The target is a DUF3806 domain-containing protein from Nocardia.

Target sequence: MGEDRPYSEFELRRLAKQQVSPEFRAWLDREVDDLARLLHVVPRLAELDDPWTVDGLAAIEDAALVRFPNPGETVTDDEMAYLALCARGIGHTYLRAMGVGKWVWVQILDGNPIGAALEFPGIGVYVDPEESIRRVIFGREPATLARELHTLITWDTPVCP

Starting minibinder: MPDGVAEHIFYKPGDEIVLALRADGVNDLSEEELQEIVDRELPDYEIYKVKRKEDHVLAFLRKRR

Structure prediction before any mutation:
């Protein structure tokens, strides 16, 4: 019956080609400037001794909830840019907390554009921090990002007896 | 969202997804009961694996064949 499908040789070659694309390289090259911009637009994050921690995730959440008090189906270019900055900060924090993993350039779903996602050894899923911040603004539950990070940290840990 | 059981969504290669499901008593639900929750939001998907954690369930989904 249906089971996990391994990547075909075609899919592996396509994936490898995407990782060396000029678009991904440019996206990676903007990270330092974009993280600095995030600190500028989320002042509470800039006040932390180390912004790329769970406290930083809470600061990003709080800022996004204020910025998007009534999120709608359509977003402006400025709103998309703000969410993209949040996504960089979230992903940076997750990579530091996990101690492993990397950004990858992938088409996660058919019909979606290629974009940045996180890949962690042993987890076998892509984490999309833009989806993570959308979960914050539409779900509006406290500590959404911290719980997502906890889900990743505990992915392979069984329930303790 | 009114039935906010599915808190996080993760994507696998090949149009598969993983849901982190959080709600009181979710770990006590059978795979059939979990599938009923999935059917309400993602009727084109079936559960093929479940990992149960202390405070959530990971439901591994693929499109129905």
């Amino acid at each position: 019956m249906g089971e996990d499908r391994p990547y075909s040789e075609f899919e592996l070659r396509r994936l490898a080609k995407q990782q060396v694309s000029p678009e991904f390289r440019a996206w990676l090259d903007r990270e330092v400037d974009d993280l600095a911009r995030l600190l500028h637009v989320v002042p509470r994050l800039a006040e932390l001794d180390d912004p790329w921690t769970v406290d930083g995730l809470a600061a990003i959440e709080d800022a996004a909830l204020v910025r998007f008090p009534n999120p709608g189906e359509t977003v402006t270019d400025d709103e998309m840019a703000y969410l993209a900055l949040c996504a960089r900060g979230i992903g940076h924090t997750y990579l530091r907390a996990m101690g492993v993993g990397k950004w990858v350039w992938v088409q996660i779903l058919d019909g979606n554009p290629i974009g940045a996602a996180l890949e962690f050894p042993g987890i076998g899923v892509y984490v999309d921090p833009e989806e993570s911040i959308r979960r914050v603004i539409f779900g509006r539950e406290p500590a959404t990002l911290a719980r997502e990070l906890h889900t990743l940290i505990t992915w392979d840990t069984p329930v303790c007896p | 969202m009114p039935d906010g059981v599915a808190e996080h969504i993760f994507y696998k290669p090949g149009d598969e997804i993983v849901l982190a499901l959080r709600a009181d008593g979710v770990n006590d639900l059978s795979e059939e009961e979990l599938q009923e929750i999935v059917d309400r939001e993602l009727p084109d998907y079936e559960i093929y694996k479940v990992k149960r954690k202390e405070d959530h369930v990971l439901a591994f989904l693929r499109k129905r064949r």

All structures and binding effects here are computed estimates that await experimental confirmation.

## Step 1

Problem: The binder takes E to W at position 7, Y to I at 11 and V to W at 18. E7 salt-bridges target R147, Y11 touches target I108 and L109, and V18 meets target W155. True or false: binding weakens.

Solution: True, predicted binding is far weaker. No reliable pose emerges, so contacts cannot say which mutation matters.

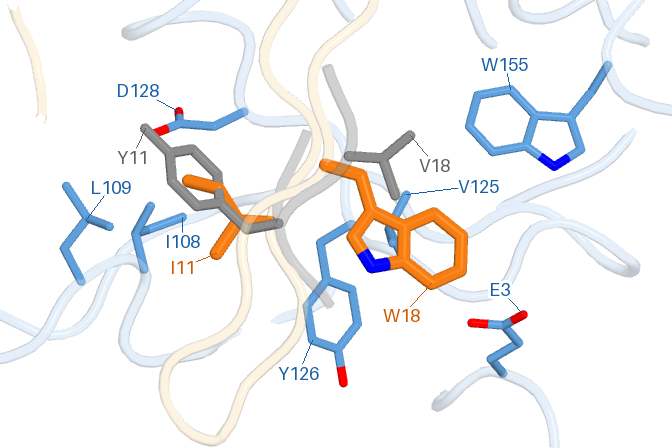
Y to I at 11 and V to W at 18 near target I108, L109 and W155, with old side chains gray, new ones orange and target residues blue. Dashes in these pictures mark polar contacts in a single prediction; some don't hold up in repeat predictions, and the text doesn't count them.

## Step 2

Problem: Binder F10 nestles among target V125, V127, E148, T151, L152 and W155, while G14 grazes target R5 and R62 touches target G2. How would F to N at position 10, G to E at 14 and R to T at 62 fare?

Solution: Likely worse than the start, with no dependable pose. Polar asparagine may suit that largely hydrophobic pocket poorly.

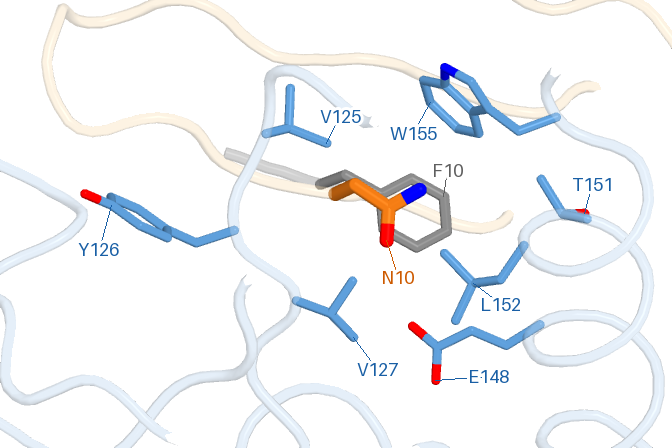
F to N at 10, amid target V125, V127, L152 and W155.

## Step 3

Problem: Do Y to I at position 11, G to W at 14 and E to K at 16 damage the interface? Y11 contacts target I108 and L109, G14 grazes target R5, and E16 lies near like-charged target D4.

Solution: Yes, predicted binding suffers. W14 reaches target R5, Y7 and E11, and K16 salt-bridges target D4. Perhaps the losses outweigh this: I11 misses target L109, and binder H8 loses its hydrogen bond to target T144.

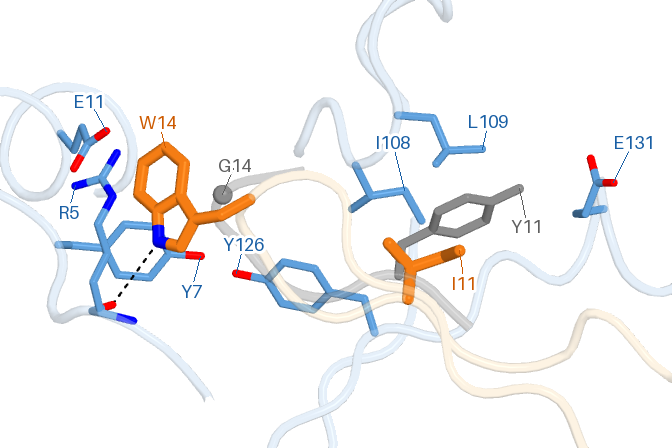
Y to I at 11 and G to W at 14, with target Y7, I108 and L109.

## Step 4

Problem: Does E to N at position 7, replacing the salt-bridge partner of target R147, make a better binder?

Solution: No, it is predicted to match the start. N7 only brushes target R135 and R147, suggesting the bridge is dispensable.

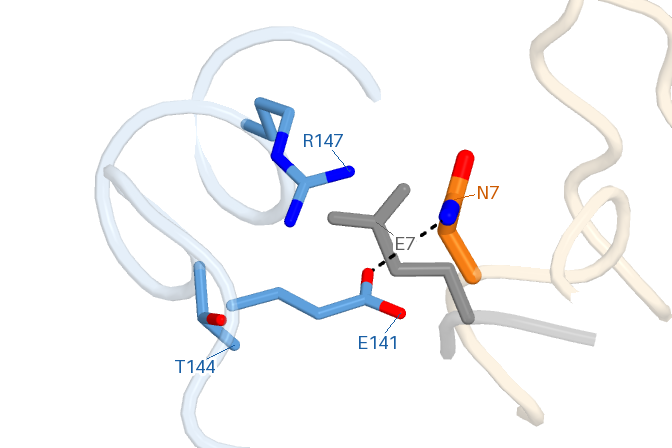
E to N at 7, near target T144 and R147.

## Step 5

Problem: What would you anticipate from E to D at position 7, K to R at 12 and K to P at 53? E7 pairs with target R147, K12 touches target V125, and K53 hydrogen-bonds to the target backbone at T154, W155 and T157.

Solution: Essentially no predicted change. D7 keeps the salt bridge and R12 adds one to target D4, possibly offsetting the hydrogen bonds that P53 cannot donate.

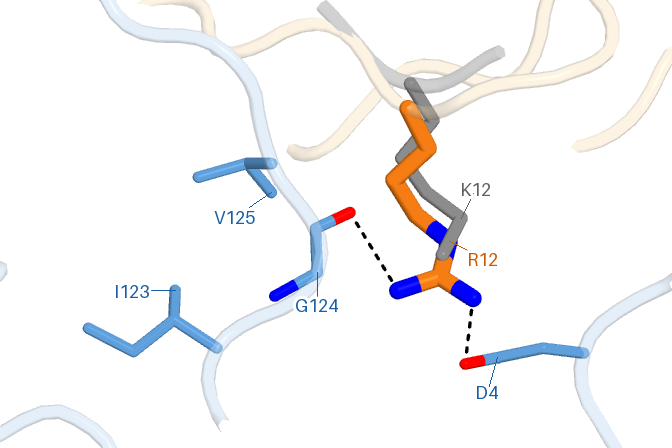
K to R at 12, beside target D4, G124 and V125.

## Step 6

Problem: Binder K53 rests on target W155 and bonds to the surrounding backbone. With K to Y at position 53, is binding increased, decreased or unchanged?

Solution: Increased, by prediction, making this the incumbent, or best design so far. Y53 keeps a hydrogen bond to the backbone of target W155 and lies against W155, T157 and P158. Its broad ring probably fits this surface better, and binder R52 gains a backbone bond to target V159.

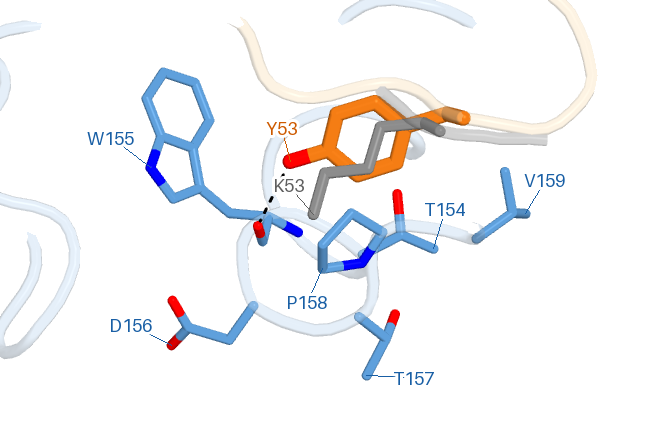
K to Y at 53, with target W155, T157 and P158.

## Step 7

Problem: Binder E7 salt-bridges target R147, F10 fills the pocket, and E16 has no steady partner. True or false: E to A at position 7, F to Y at 10 and E to W at 16 weaken binding.

Solution: True, the predicted loss is large. W16 touches target D4, but A7 gives up R147 and Y10 loses target L152. The pocket may tolerate a hydroxyl poorly, though that mutation is not isolated.

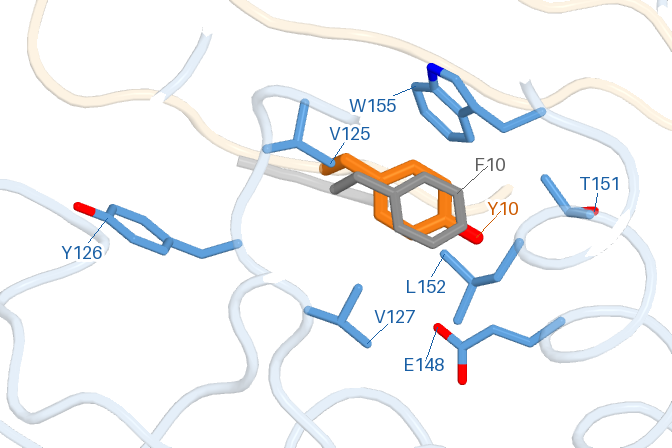
F to Y at 10, amid target V125, L152 and W155.

## Step 8

Problem: How would a binder carrying Y to L at position 11, K to Q at 12 and R to M at 52 fare? Y11 contacts target I108, L109 and D128, K12 salt-bridges target D4, and R52 pairs backbones with target V159.

Solution: Likely far worse than the incumbent. The binder cannot be placed confidently, leaving the cause open.

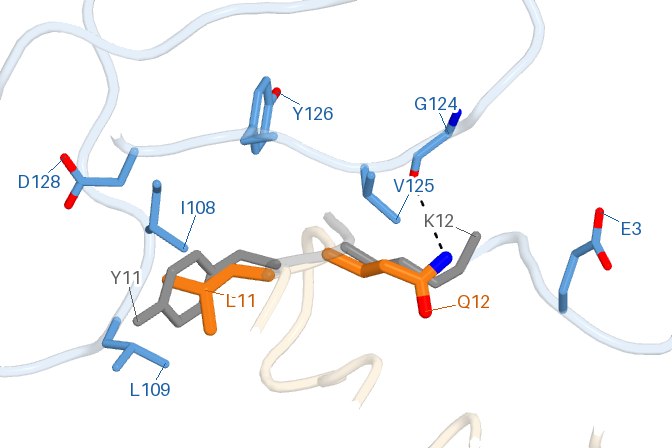
Y to L at 11 and K to Q at 12, near target I108, L109 and G124.

## Step 9

Problem: Do F to V at position 10, K to L at 51 and R to F at 52 harm the interface? F10 occupies the pocket, K51 salt-bridges target D156, and R52 bonds to target V159.

Solution: Yes, predicted binding suffers greatly. F52 keeps the backbone bond, but L51 loses the bridge and V10 retains only target V125 and W155. Valine probably underfills the pocket.

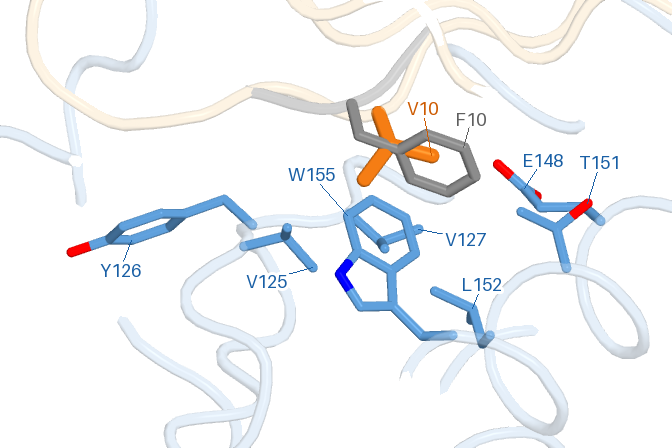
F to V at 10, amid target V125, V127 and W155.

## Step 10

Problem: Binder A6 bonds through its backbone to target R135, K12 engages target D4 and G124, and L58 touches target W155. Do A to M at position 6, K to I at 12 and L to M at 58 give a better binder?

Solution: No, a poorer one is predicted. M6 keeps its bond, I12 loses lysine's polar contacts, and M58 adds target T151. These contacts offer no clear explanation.

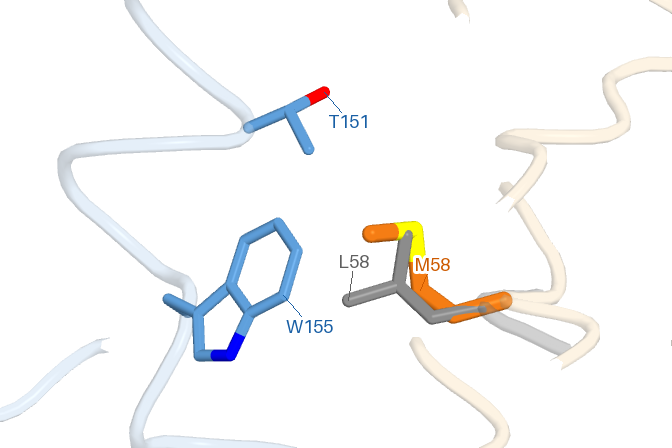
L to M at 58, beside target T151 and W155.

## Step 11

Problem: What would you expect from K to A at position 12, R to Y at 22 and I to V at 47? K12 engages target D4 and G124, R22 lies against target R147, and I47 has no steady target contact.

Solution: A predicted improvement, and all three join the incumbent. Y22 touches target R147 and H150 and hydrogen-bonds to T151 and the R147 backbone. Replacing a repelling positive charge with a neutral ring plausibly helps, even as A12 sheds lysine's bonds.

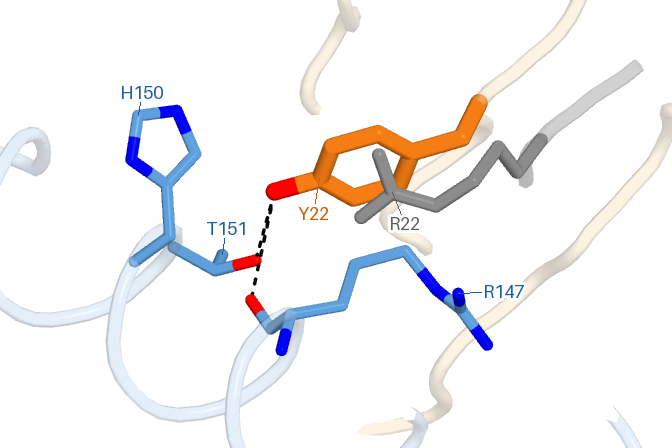
R to Y at 22, with target R147, H150 and T151.

## Step 12

Problem: Binder P2 lacks a steady partner, E7 grazes target R135, and E54 grazes target V159. Do P to V at position 2, E to R at 7 and E to R at 54 leave binding increased, decreased or unchanged?

Solution: About unchanged in the prediction, so the incumbent stays. The replacements remain just as peripheral, which may explain why reversing charges matters little.

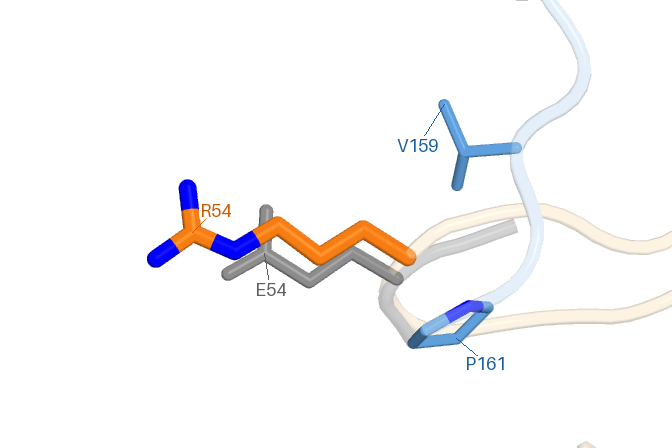
E to R at 54, near target V159 and P161.

## Step 13

Problem: True or false: P to I at position 2, H to A at 8 and Y to W at 22 weaken binding. P2 is unengaged, H8 contacts target R135, T144, R147 and E148, and Y22 bonds to target R147 and T151.

Solution: True, predicted binding falls sharply. A8 keeps only target R135, and W22 touches target R147 without tyrosine's hydrogen bonds. Either loss could contribute.

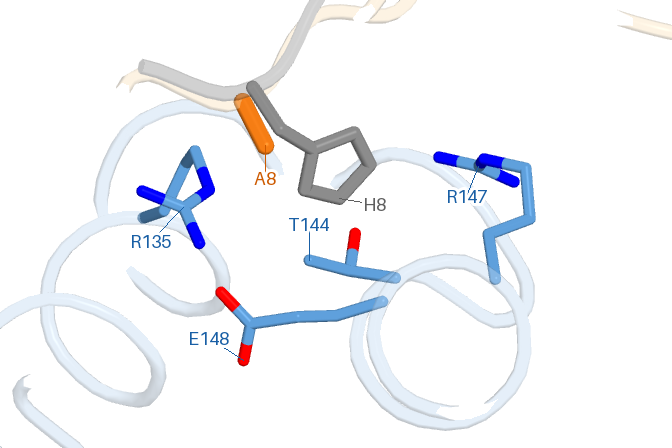
H to A at 8, among target R135, T144, R147 and E148.

## Step 14

Problem: How would H to S at position 8 fare alone? H8 hydrogen-bonds to target R147 and touches R135, T144 and E148.

Solution: Likely worse than the incumbent. S8 merely skims target R135 and E148, apparently failing to replace the ring's contacts in this setting.

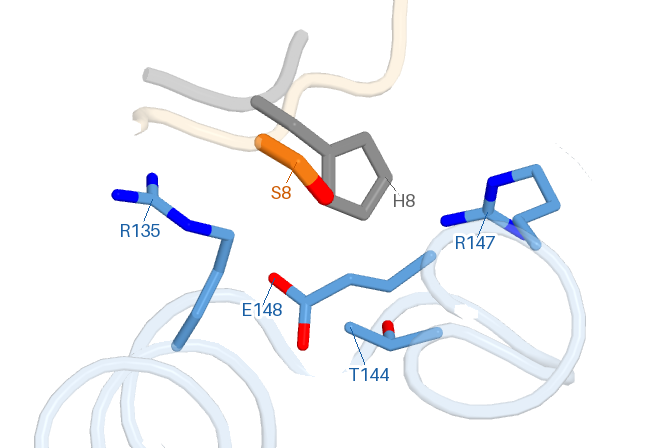
H to S at 8, near target R135, R147 and E148.

## Step 15

Problem: Do G to A at position 4, E to N at 7 and V to I at 50 damage the interface? E7 grazes target R135, and the others make no steady contact.

Solution: No, predicted binding benefits, and all three carry forward. N7 settles against target R147, while A4 and I50 stay unengaged. Asparagine was neutral in step 4, so the gain may depend on its companions or on earlier mutations.

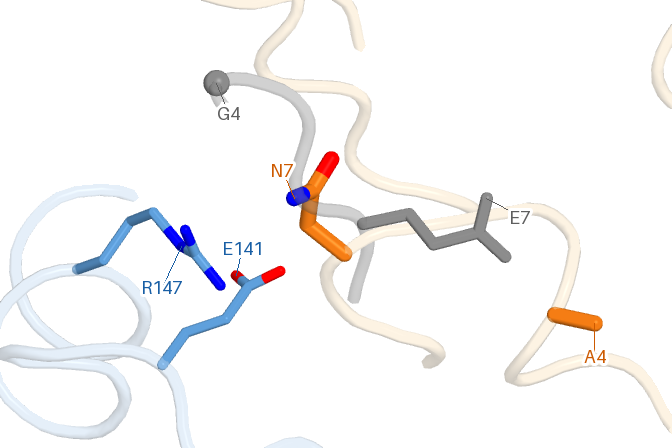
E to N at 7 and G to A at 4, with target E141 and R147.

## Step 16

Problem: Binder D3 brushes target R135, Y11 contacts target I108 and L109, and H56 skims target H150, T151 and T154. Is the binder better with D to Y at position 3, Y to W at 11 and H to K at 56?

Solution: No, it is predicted to be far poorer. Y3 and W11 reach target E131, and K56 meets target T151. However, binder N7 and H8 lose interactions with target R147, and Y22 loses target H150, suggesting a shifted fit.

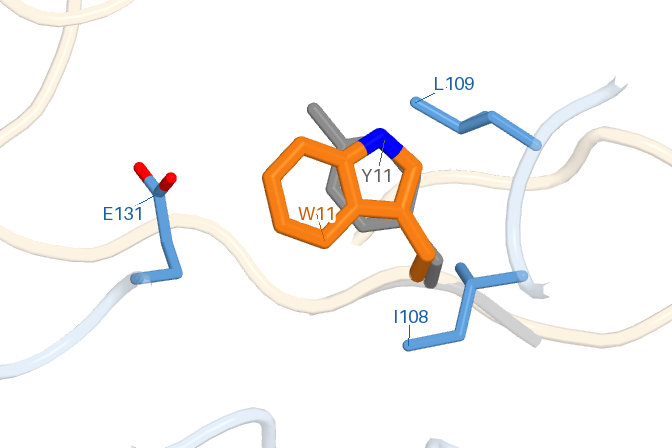
Y to W at 11, beside target I108, L109 and E131.

## Step 17

Problem: What would you anticipate from A to I at position 6, H to S at 8 and L to I at 21? A6 bonds to target R135, H8 contacts target T144, R147 and E148, and L21 has no steady target partner.

Solution: A predicted improvement, giving a new incumbent. I6 keeps its backbone bond, S8 hydrogen-bonds to target E148, N7 bonds to the backbone of target T144, and V5 reaches target E141. Serine alone hurt in step 14, so its value seems to depend on its neighbours.

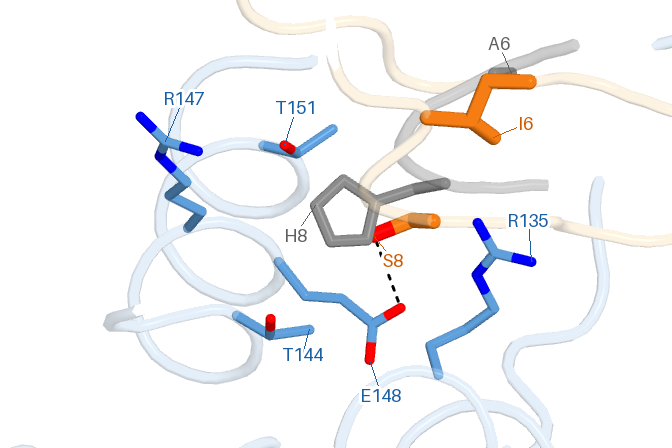
H to S at 8 and A to I at 6, with target R135, T144 and E148.

## Step 18

Problem: Do N to E at position 7, Y to R at 22 and Y to K at 53 increase, decrease or preserve binding? N7 contacts target T144 and R147; Y22 meets target R147, H150 and T151; Y53 covers target T154, W155, T157 and P158.

Solution: Predicted binding decreases greatly. E7 regains its salt bridge, but R22 faces like-charged target R147, and K53 offers hydrogen bonds without the ring's packing. Losing the tyrosines probably outweighs the bridge.

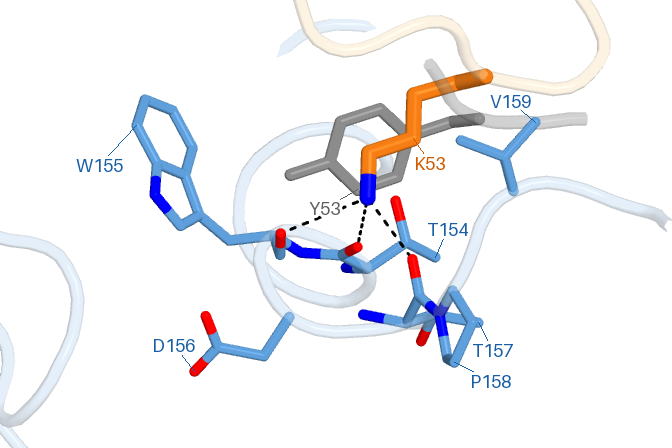
Y to K at 53, near target W155, T157 and P158.

## What this target wants

The best design comes from step 17 and is predicted to bind far better than the start, with a confidently modelled interface.

Final sequence: MPDAVINSIFYAPGDEIVLAIYADGVNDLSEEELQEIVDRELPDYEVYKIKRYEDHVLAFLRKRR

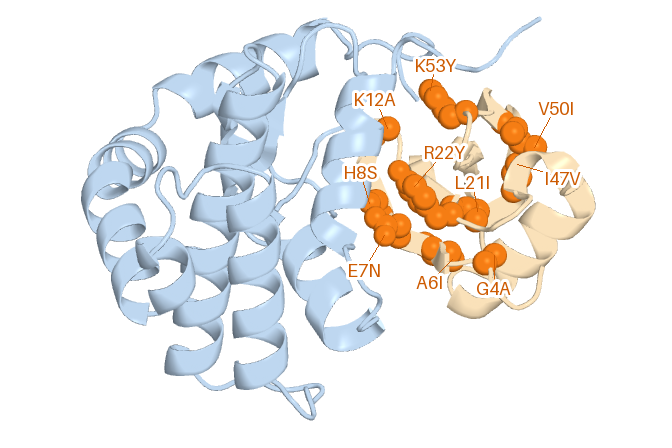
The final complex, with the target pale blue, the binder pale orange and side chains that differ from the start as orange spheres.

The predictions favor a binder strand that seats F10 in the target's hydrophobic pocket and lays Y11 against target I108 and L109, pairing backbones with target Y126. Every replacement of either fares worse, though always alongside other mutations.

They also favor tyrosines that both pack and hydrogen-bond: Y53 against target W155 and P158, the only gain traced to a single mutation, and Y22 beside target R147, H150 and T151. Small polar N7 and S8 suit target T144 and E148 in the final setting, although serine is unfavorable in an earlier one.

The predictions argue against a smaller or more polar residue at binder position 10, arginine or tryptophan at 22, and adding bulk merely to gain contacts. Salt bridges from positions 7 and 12 appear dispensable.